Editing a nanobody against a SKP1-like protein

The target is a eukaryotic SKP1-like protein: MITLRSSDGEEFAVTETVAKMSQTICHMIEDDCVDGTIPLPNVNSNILRLVIEYCNKHVPNEQPADGSNASQTDKETMAKWDKEFLNVDNSTLFNIILAANYLNIEGLLDLGCQKVADKMRGKTPEQIRETFDIKNDYSPEEEEEVRRENQWAFE

The starting nanobody, numbered sequentially along its chain: ELQLVESGGGLVQAGGSLTVSCAASGRTSGILLMGWSRQAPGKERELVAGITSRGNTFYADTVKGRFTISRDNAKNTLYLQMNSLKPEDTAMYYCAALSQVRPNFLQLYWGQGTQVTVSG

The predicted pose of the binder on its target:
Amino acid sequence: MITLRSSDGEEFAVTETVAKMSQTICHMIEDDCVDGTIPLPNVNSNILRLVIEYCNKHVPNEQPADGSNASQTDKETMAKWDKEFLNVDNSTLFNIILAANYLNIEGLLDLGCQKVADKMRGKTPEQIRETFDIKNDYSPEEEEEVRRENQWAFE
Amino acid sequence: ELQLVESGGGLVQAGGSLTVSCAASGRTSGILLMGWSRQAPGKERELVAGITSRGNTFYADTVKGRFTISRDNAKNTLYLQMNSLKPEDTAMYYCAALSQVRPNFLQLYWGQGTQVTVSG
């Protein structure tokens, strides 16, 4: 059992198999850098709960005795589940993408990016900006600081 | 700052083929998704194709089977191979990229577009 701690201090117990869905966490476990709790300072508890839910759904389960029929039905069921899982507001979607990228969870990152592309369909550039210029938790002062830092950091 | 420059547009006969390219320069390390959209005169902009940083691709139904998106990570260049072109494919084609510019900040970038005109 691995304990994950969110940025806001909530702890989540997961199996090692679930935790290893994240290549970042897998490397921490393999390096023996963690003796119990893995802090995840960039993922709050609401998002981490969703990330864990995705990982629980997608870890290999014990195979049923007749796996051939289950394999095809599992793919159709998984695709339906994935669509419903990401039927979330844009802020939540972006935070899931950021967490999946931070934790290097390949399937979740691809799923999130596919949803972003779907949301771009039929939109003007202005509508796309409104859809995807979702502010993180920055205050107005932090937003201005980020803009200034990005401006001077680019050539 | 990430910059996107499209090229390769031009005039082509119906049924023909054309490849457009998008060169990404500047801060390219945070790109999570790249794609192509297009806008015909008097029409809404539509997504044509996209590719994730992991290589998964997706296409609009109107181009599926005719267009292929690909990316050369060593050159930071996105490609759209367009086959069996129809007059309806005439549009300005725009490259876009979704990039993580800071740990908690995603930004969407666009190029200025390249014109594809299909005659016939």
């Amino acid at each position: 059992m691995i304990t994950l701690r969110s940025s806001d201090g909530e702890e989540f117990a997961v199996t090692e198999t679930v935790a290893k869905m994240s290549q970042t966490i897998c490397h921490m476990i393999e390096d023996d850098c963690v003796d119990g709790t893995i802090p995840l300072p960039n993922v709050n508890s609401n998002i981490l709960r969703l990330v864990i839910e995705y990982c629980n759904k997608h870890v290999p389960n014990e195979q049923p005795a007749d796996g051939s029929n289950a394999s095809q039905t599992d793919k159709e069921t998984m695709a339906k589940w994935d669509k419903e899982f990401l039927n979330v507001d844009n802020s939540t979607l972006f935070n899931i993408i950021l967490a999946a990228n931070y934790l290097n969870i390949e399937g979740l990152l691809d799923l999130g990016c596919q949803k972003v592309a779907d949301k771009m369909r039929g939109k003007t550039p202005e509508q796309i900006r409104e859809t995807f210029d979702i502010k993180n938790d920055y205050s107005p002062e932090e937003e201005e600081e980020v803009r200034r830092e990005n401006q001077w950091a680019f050539e | 700052e990430l910059q996107l420059v499209e090229s390769g547009g031009g005039l082509v006969q119906a049924g023909g083929s054309l490849t457009v390219s998008c060169a990404a320069s500047g801060r390219t390390s945070g790109i999570l998704l790249m794609g192509w959209s297009r806008q015909a005169p008097g029409k809404e902009r539509e997504l044509v194709a996209g590719i994730t940083s992991r290589g998964n691709t997706f296409y609009a139904d109107t181009v599926k089977g005719r267009f292929t998106i690909s990316r050369d990570n060593a050159k930071n260049t996105l490609y759209l191979q367009m086959n069996s072109l129809k007059p309806e494919d005439t549009a300005m084609y725009y490259c876009a990229a979704l990039s993580q510019v800071r740990p908690n900040f995603l930004q969407l970038y666009w190029g200025q577009g390249t014109q594809v005109t299909v005659s016939g």

All structures and binding effects described here are computed predictions, not experimental measurements.

In this binder, R54G/F58L/V101L/N104G is predicted to reduce binding sharply. In the starting design, R54 in CDR2 hydrogen-bonds to target N104 and lies against target E106 and D110, while F58 covers target Q114 and A117. The binder's own N104, in CDR3, makes a backbone hydrogen bond to target N136, and V101 has no steady partner. The variant cannot be placed reliably, so the loss cannot be traced to one edit.

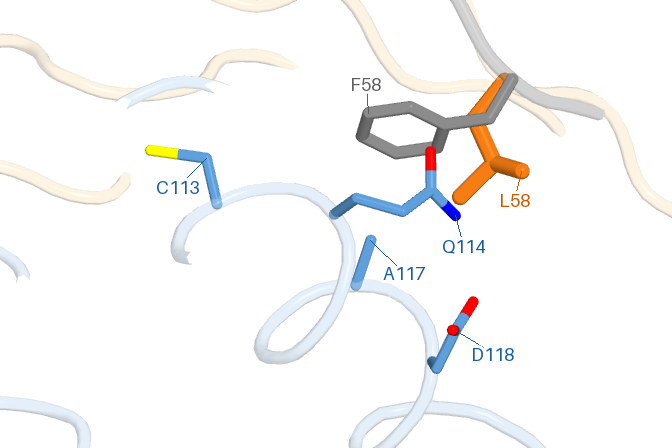
F58L overlaid on the earlier pose, with the old side chain gray, the new one orange, and target C113, Q114, A117 and D118 blue. The close-ups each come from a single predicted structure, whose polar contacts are dashed; the description keeps to bonds found in a majority of the models.

Judged against the running best, still the starting design, T52N/F58S/R102K/L106F confers greatly diminished predicted binding. Besides shrinking F58, it alters T52, which hydrogen-bonds to target D110; R102, which forms a salt bridge with target E149; and L106, which rests on target F94 and L98. No dependable pose emerges to show which change matters.

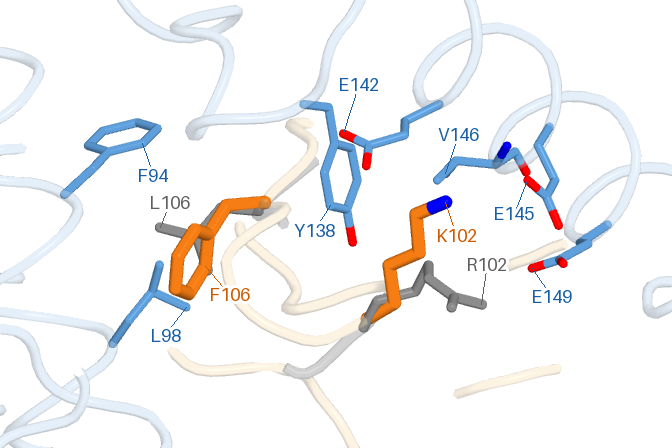
R102K and L106F overlaid on the earlier pose, near target F94, L98, V146 and E149.

Versus the running best, the F58L variant is probably the weaker binder. Where the ring spans target Q114 and A117, leucine only grazes Q114. The binder shifts and loses its backbone hydrogen bond to target N136. Hydrophobicity alone seems insufficient here, and the flat ring may help seat CDR2 on the helix.

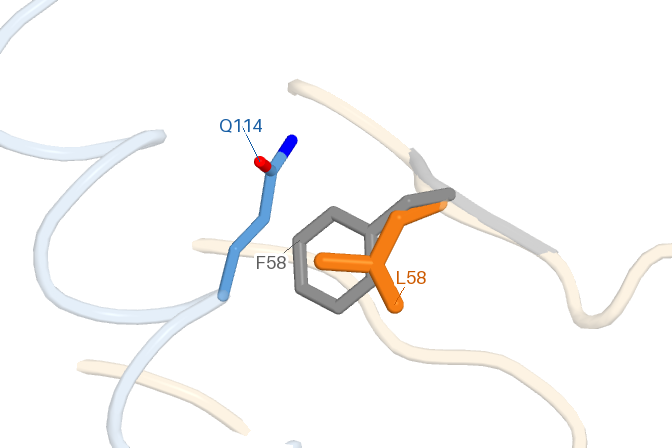
F58L beside target Q114, with the old binder overlaid on the new pose.

For T52L, the computed verdict is detrimental. Leucine keeps threonine's contact with target C113 and adds target L109, but gives up the hydrogen bond to target D110. The pose moves, separating binder L33, R54 and F58 from target V116, E106 and Q114, respectively. The local packing apparently comes at its neighbours' expense.

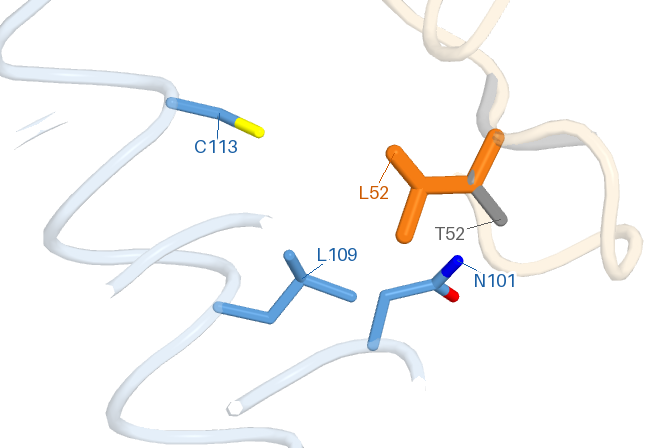
T52L near target N101, L109 and C113, with the old binder overlaid on the new pose.

The prediction for R27Q/L32I/F58Y/Y109W is severely impaired binding. Binder R27 and Y109 have no persistent target contacts, so suspicion falls on reshaping L32, which lies against target N101, or adding a hydroxyl to F58. Without a trustworthy pose, that remains a guess.

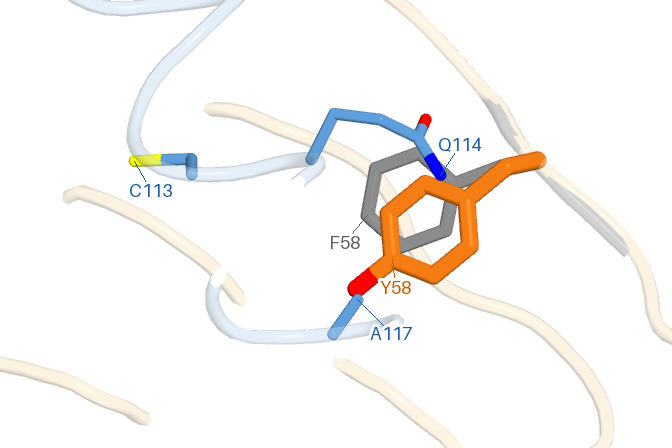
F58Y overlaid on the earlier pose, beside target C113, Q114 and A117.

Modelled binding under L33I/R54G is heavily impaired. Binder L33 normally sits on target C113 and V116, and isoleucine, branching nearer the backbone, may fit less well. Glycine removes the arginine beside acidic target E106 and D110 and could loosen CDR2. The complex is too uncertain to separate these possibilities.

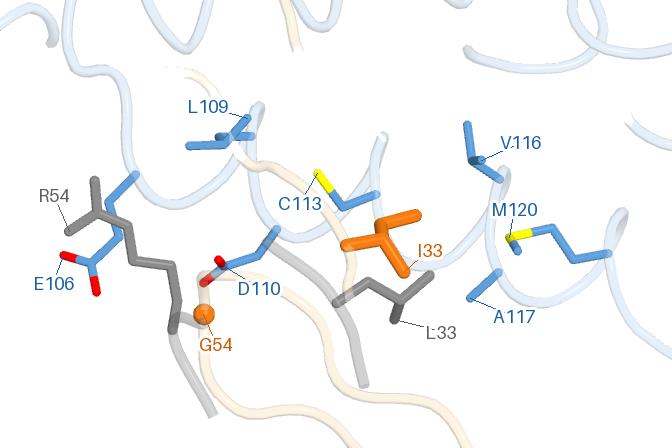
L33I and R54G with target E106, D110, C113 and V116.

In this binder, R27S/L32Y/S53R/F58L is expected to weaken binding greatly. It puts larger side chains at L32, next to target N101, and S53, which skims target L109. It also includes F58L, already unfavorable alone, but no convincing pose shows what the other edits add.

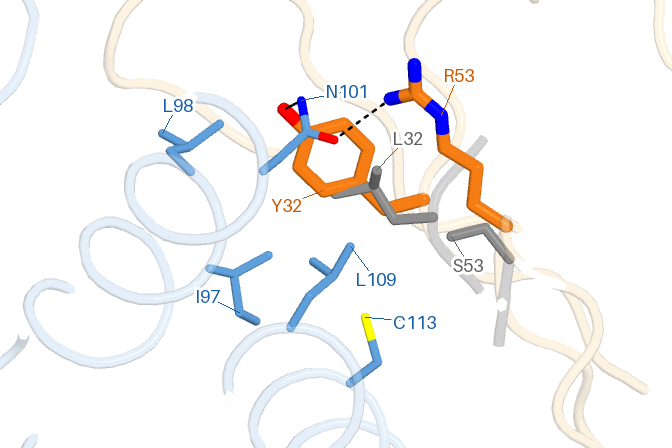
L32Y and S53R with target I97, N101, L109 and C113.

Against the running best, F58D confers much poorer predicted binding. The ring over target Q114 and A117 becomes a short carboxylate, and the binder has no reliable placement. Lost nonpolar surface and the cost of burying a charge are plausible causes, consistent with the milder penalty for leucine.

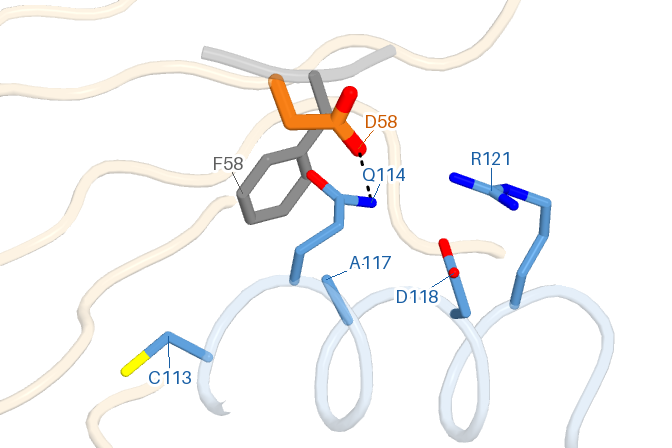
F58D with target Q114, A117, D118 and R121.

The S53I variant is predicted to bind about as well as the running best. Isoleucine, like serine, only brushes target L109, so the extra hydrophobic bulk seems to buy nothing. The backbone hydrogen bond from binder N104 to target N136 disappears, suggesting that it is dispensable. The starting design stays in place.

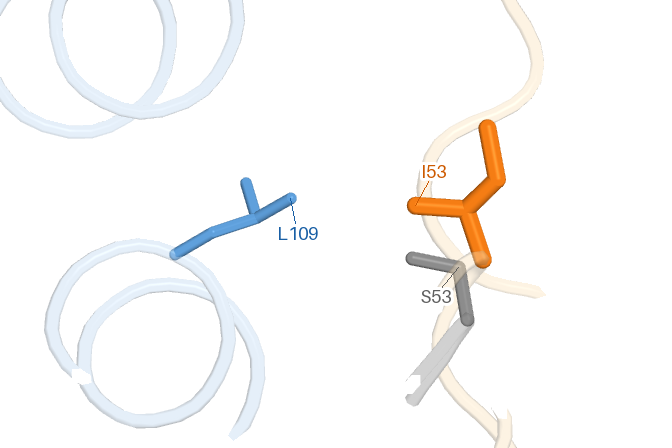
S53I beside target L109.

For L108F, the modelled verdict is beneficial, and the edit is carried forward. This CDR3 leucine contacts target I128 and F132. Phenylalanine keeps both and also reaches target F94, V116 and M120, apparently filling a hydrophobic hollow that leucine leaves partly empty. Binder F105 also gains contact with target Y138.

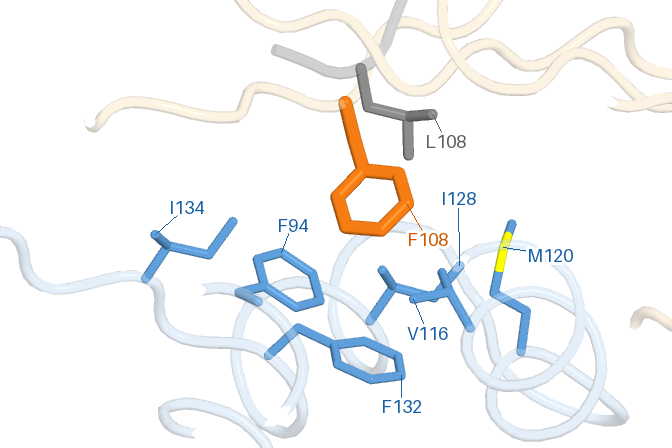
L108F among target F94, V116, M120, I128 and F132.

The prediction for R27H/F58G/R102L/L106T is drastically impaired binding relative to the L108F design. The F58 ring goes, as does the charge that pairs R102 with target E149. L106, which lies on target F94, I97 and L98, becomes smaller and more polar. Any of these could hurt, and there is no credible pose to decide among them.

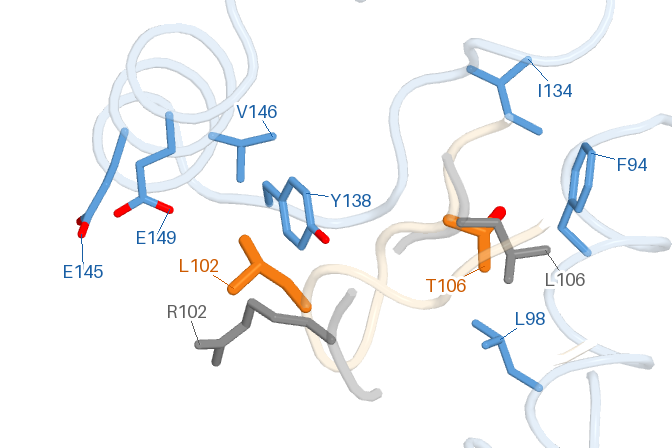
R102L and L106T with target F94, L98, Y138, V146 and E149.

Predicted binding under T52Y/L98F is improved, and both edits join the running best. Tyrosine trades the hydrogen bond to target D110 for packing against target C113 and Q114. In CDR3, binder L98 scarcely reaches target F94 and V116, whereas phenylalanine settles against both and against target I97. Binder L33 also picks up target A117. Fuller packing is a likely explanation, though this variant cannot divide the credit.

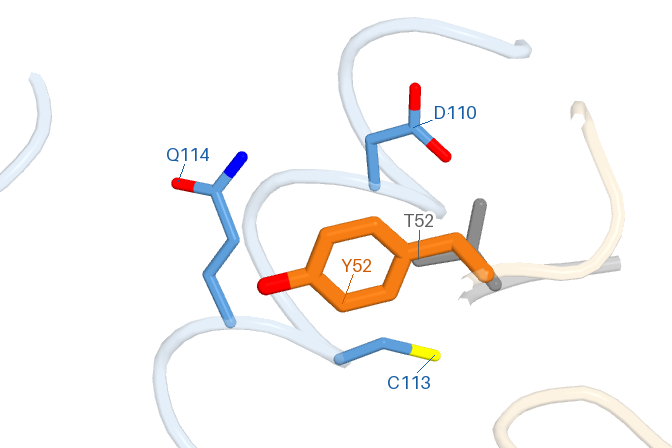
T52Y with target D110, C113 and Q114.

In this binder, S53R/R54A/N56T/F105E boosts predicted binding and becomes the running best. R53 hydrogen-bonds to target N101, where serine only skimmed target L109, and binder F98 gains target C113. Much is surrendered, however. A54 still touches target E106 but lacks the salt bridges that R54 had by now formed with target E106 and D110, and T56 loses asparagine's hydrogen bond to that aspartate. E105 gives up the ring's contacts with target N136 and Y138, and binder R102 loses a salt bridge to target E145. The contacts do not readily explain the net gain.

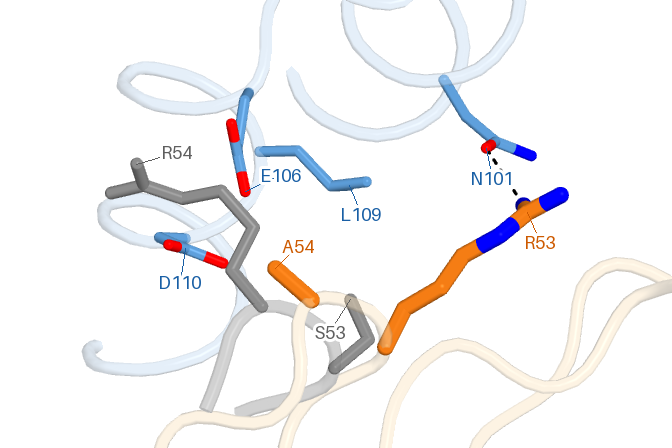
R54A and S53R with target N101, E106, L109 and D110.

Versus the running best, the L33W/Y52Q variant is predicted to be the weaker binder. Tryptophan keeps target A117 and adds target M120, while glutamine replaces tyrosine's packing with a contact to target D110 and a hydrogen bond to target Q114. Meanwhile binder F58 leaves target A117 for R121, and binder L32 loses target L109. The bulky indole may be crowding its neighbours, although neither edit is tested alone.

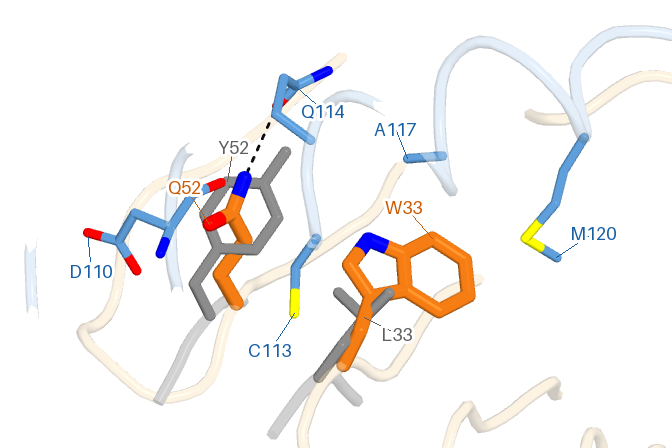
Y52Q and L33W with target D110, Q114, A117 and M120.

For the reversion Y52T, the computed effect is negligible, and tyrosine stays. Packing against target C113 and Q114 gives way to hydrogen bonds from both T52 and T56 to target D110. The two arrangements seem roughly equivalent. This hints that L98F drove the earlier paired gain, though the surrounding loop has changed since.

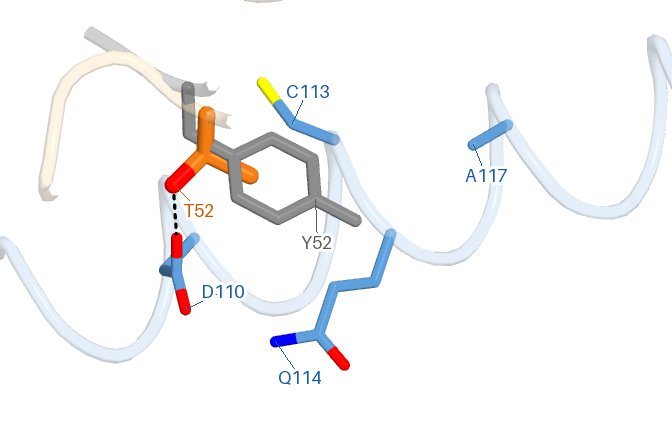
Y52T with target D110, C113, Q114 and A117.

Modelled binding under L106D/Y109A is severely impaired. Leucine's contacts with target F94, I97 and L98 vanish, the pose shifts, and the aspartate pairs with target R129 instead. Binder Y109 only grazed target E149, and alanine has no lasting contact. Losing the hydrophobic residue at 106 is therefore the likelier cause, and the new salt bridge evidently does not compensate.

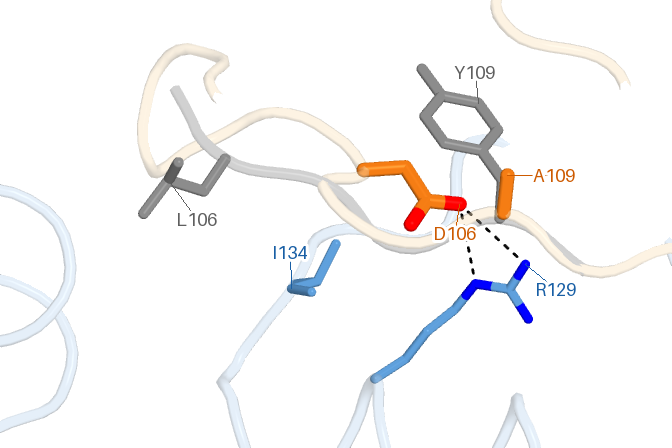
L106D and Y109A near target R129 and I134, with the old binder overlaid on the new pose.

The best design overall carries T52Y/S53R/R54A/N56T/L98F/F105E/L108F, has a confidently modelled interface, and is predicted to bind far better than the start: ELQLVESGGGLVQAGGSLTVSCAASGRTSGILLMGWSRQAPGKERELVAGIYRAGTTFYADTVKGRFTISRDNAKNTLYLQMNSLKPEDTAMYYCAAFSQVRPNELQFYWGQGTQVTVSG

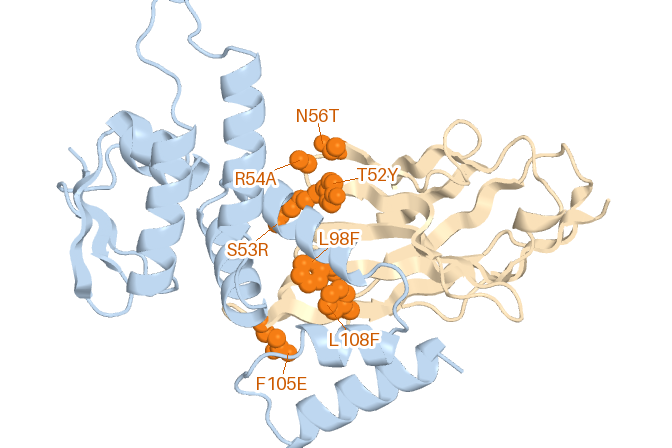
The final complex, with the target pale blue, the binder pale orange, and side chains that differ from the start as orange spheres.

The predictions favor a binder that fills the target's hydrophobic surface with CDR3. The clearest case is phenylalanine at binder position 108, against target V116, M120, I128 and F132. Binder F98 and L106 cover target F94 and I97, though the evidence for both comes from combined edits. Around this core, binder L32 and L33 rest along the helix running through target L109 and A117, framework R45 and W110 meet target P125, and binder R53 and Q100 hydrogen-bond to target N101.

In CDR2, the predictions favor keeping phenylalanine at 58 over target A117, with either tyrosine or threonine at 52, while salt bridges from position 54 appear optional. They argue against leucine at 52, leucine or aspartate at 58 and, less certainly, a polar or charged residue at 106 or tryptophan at 33. A new contact appears most useful when it leaves the neighbouring packing in place.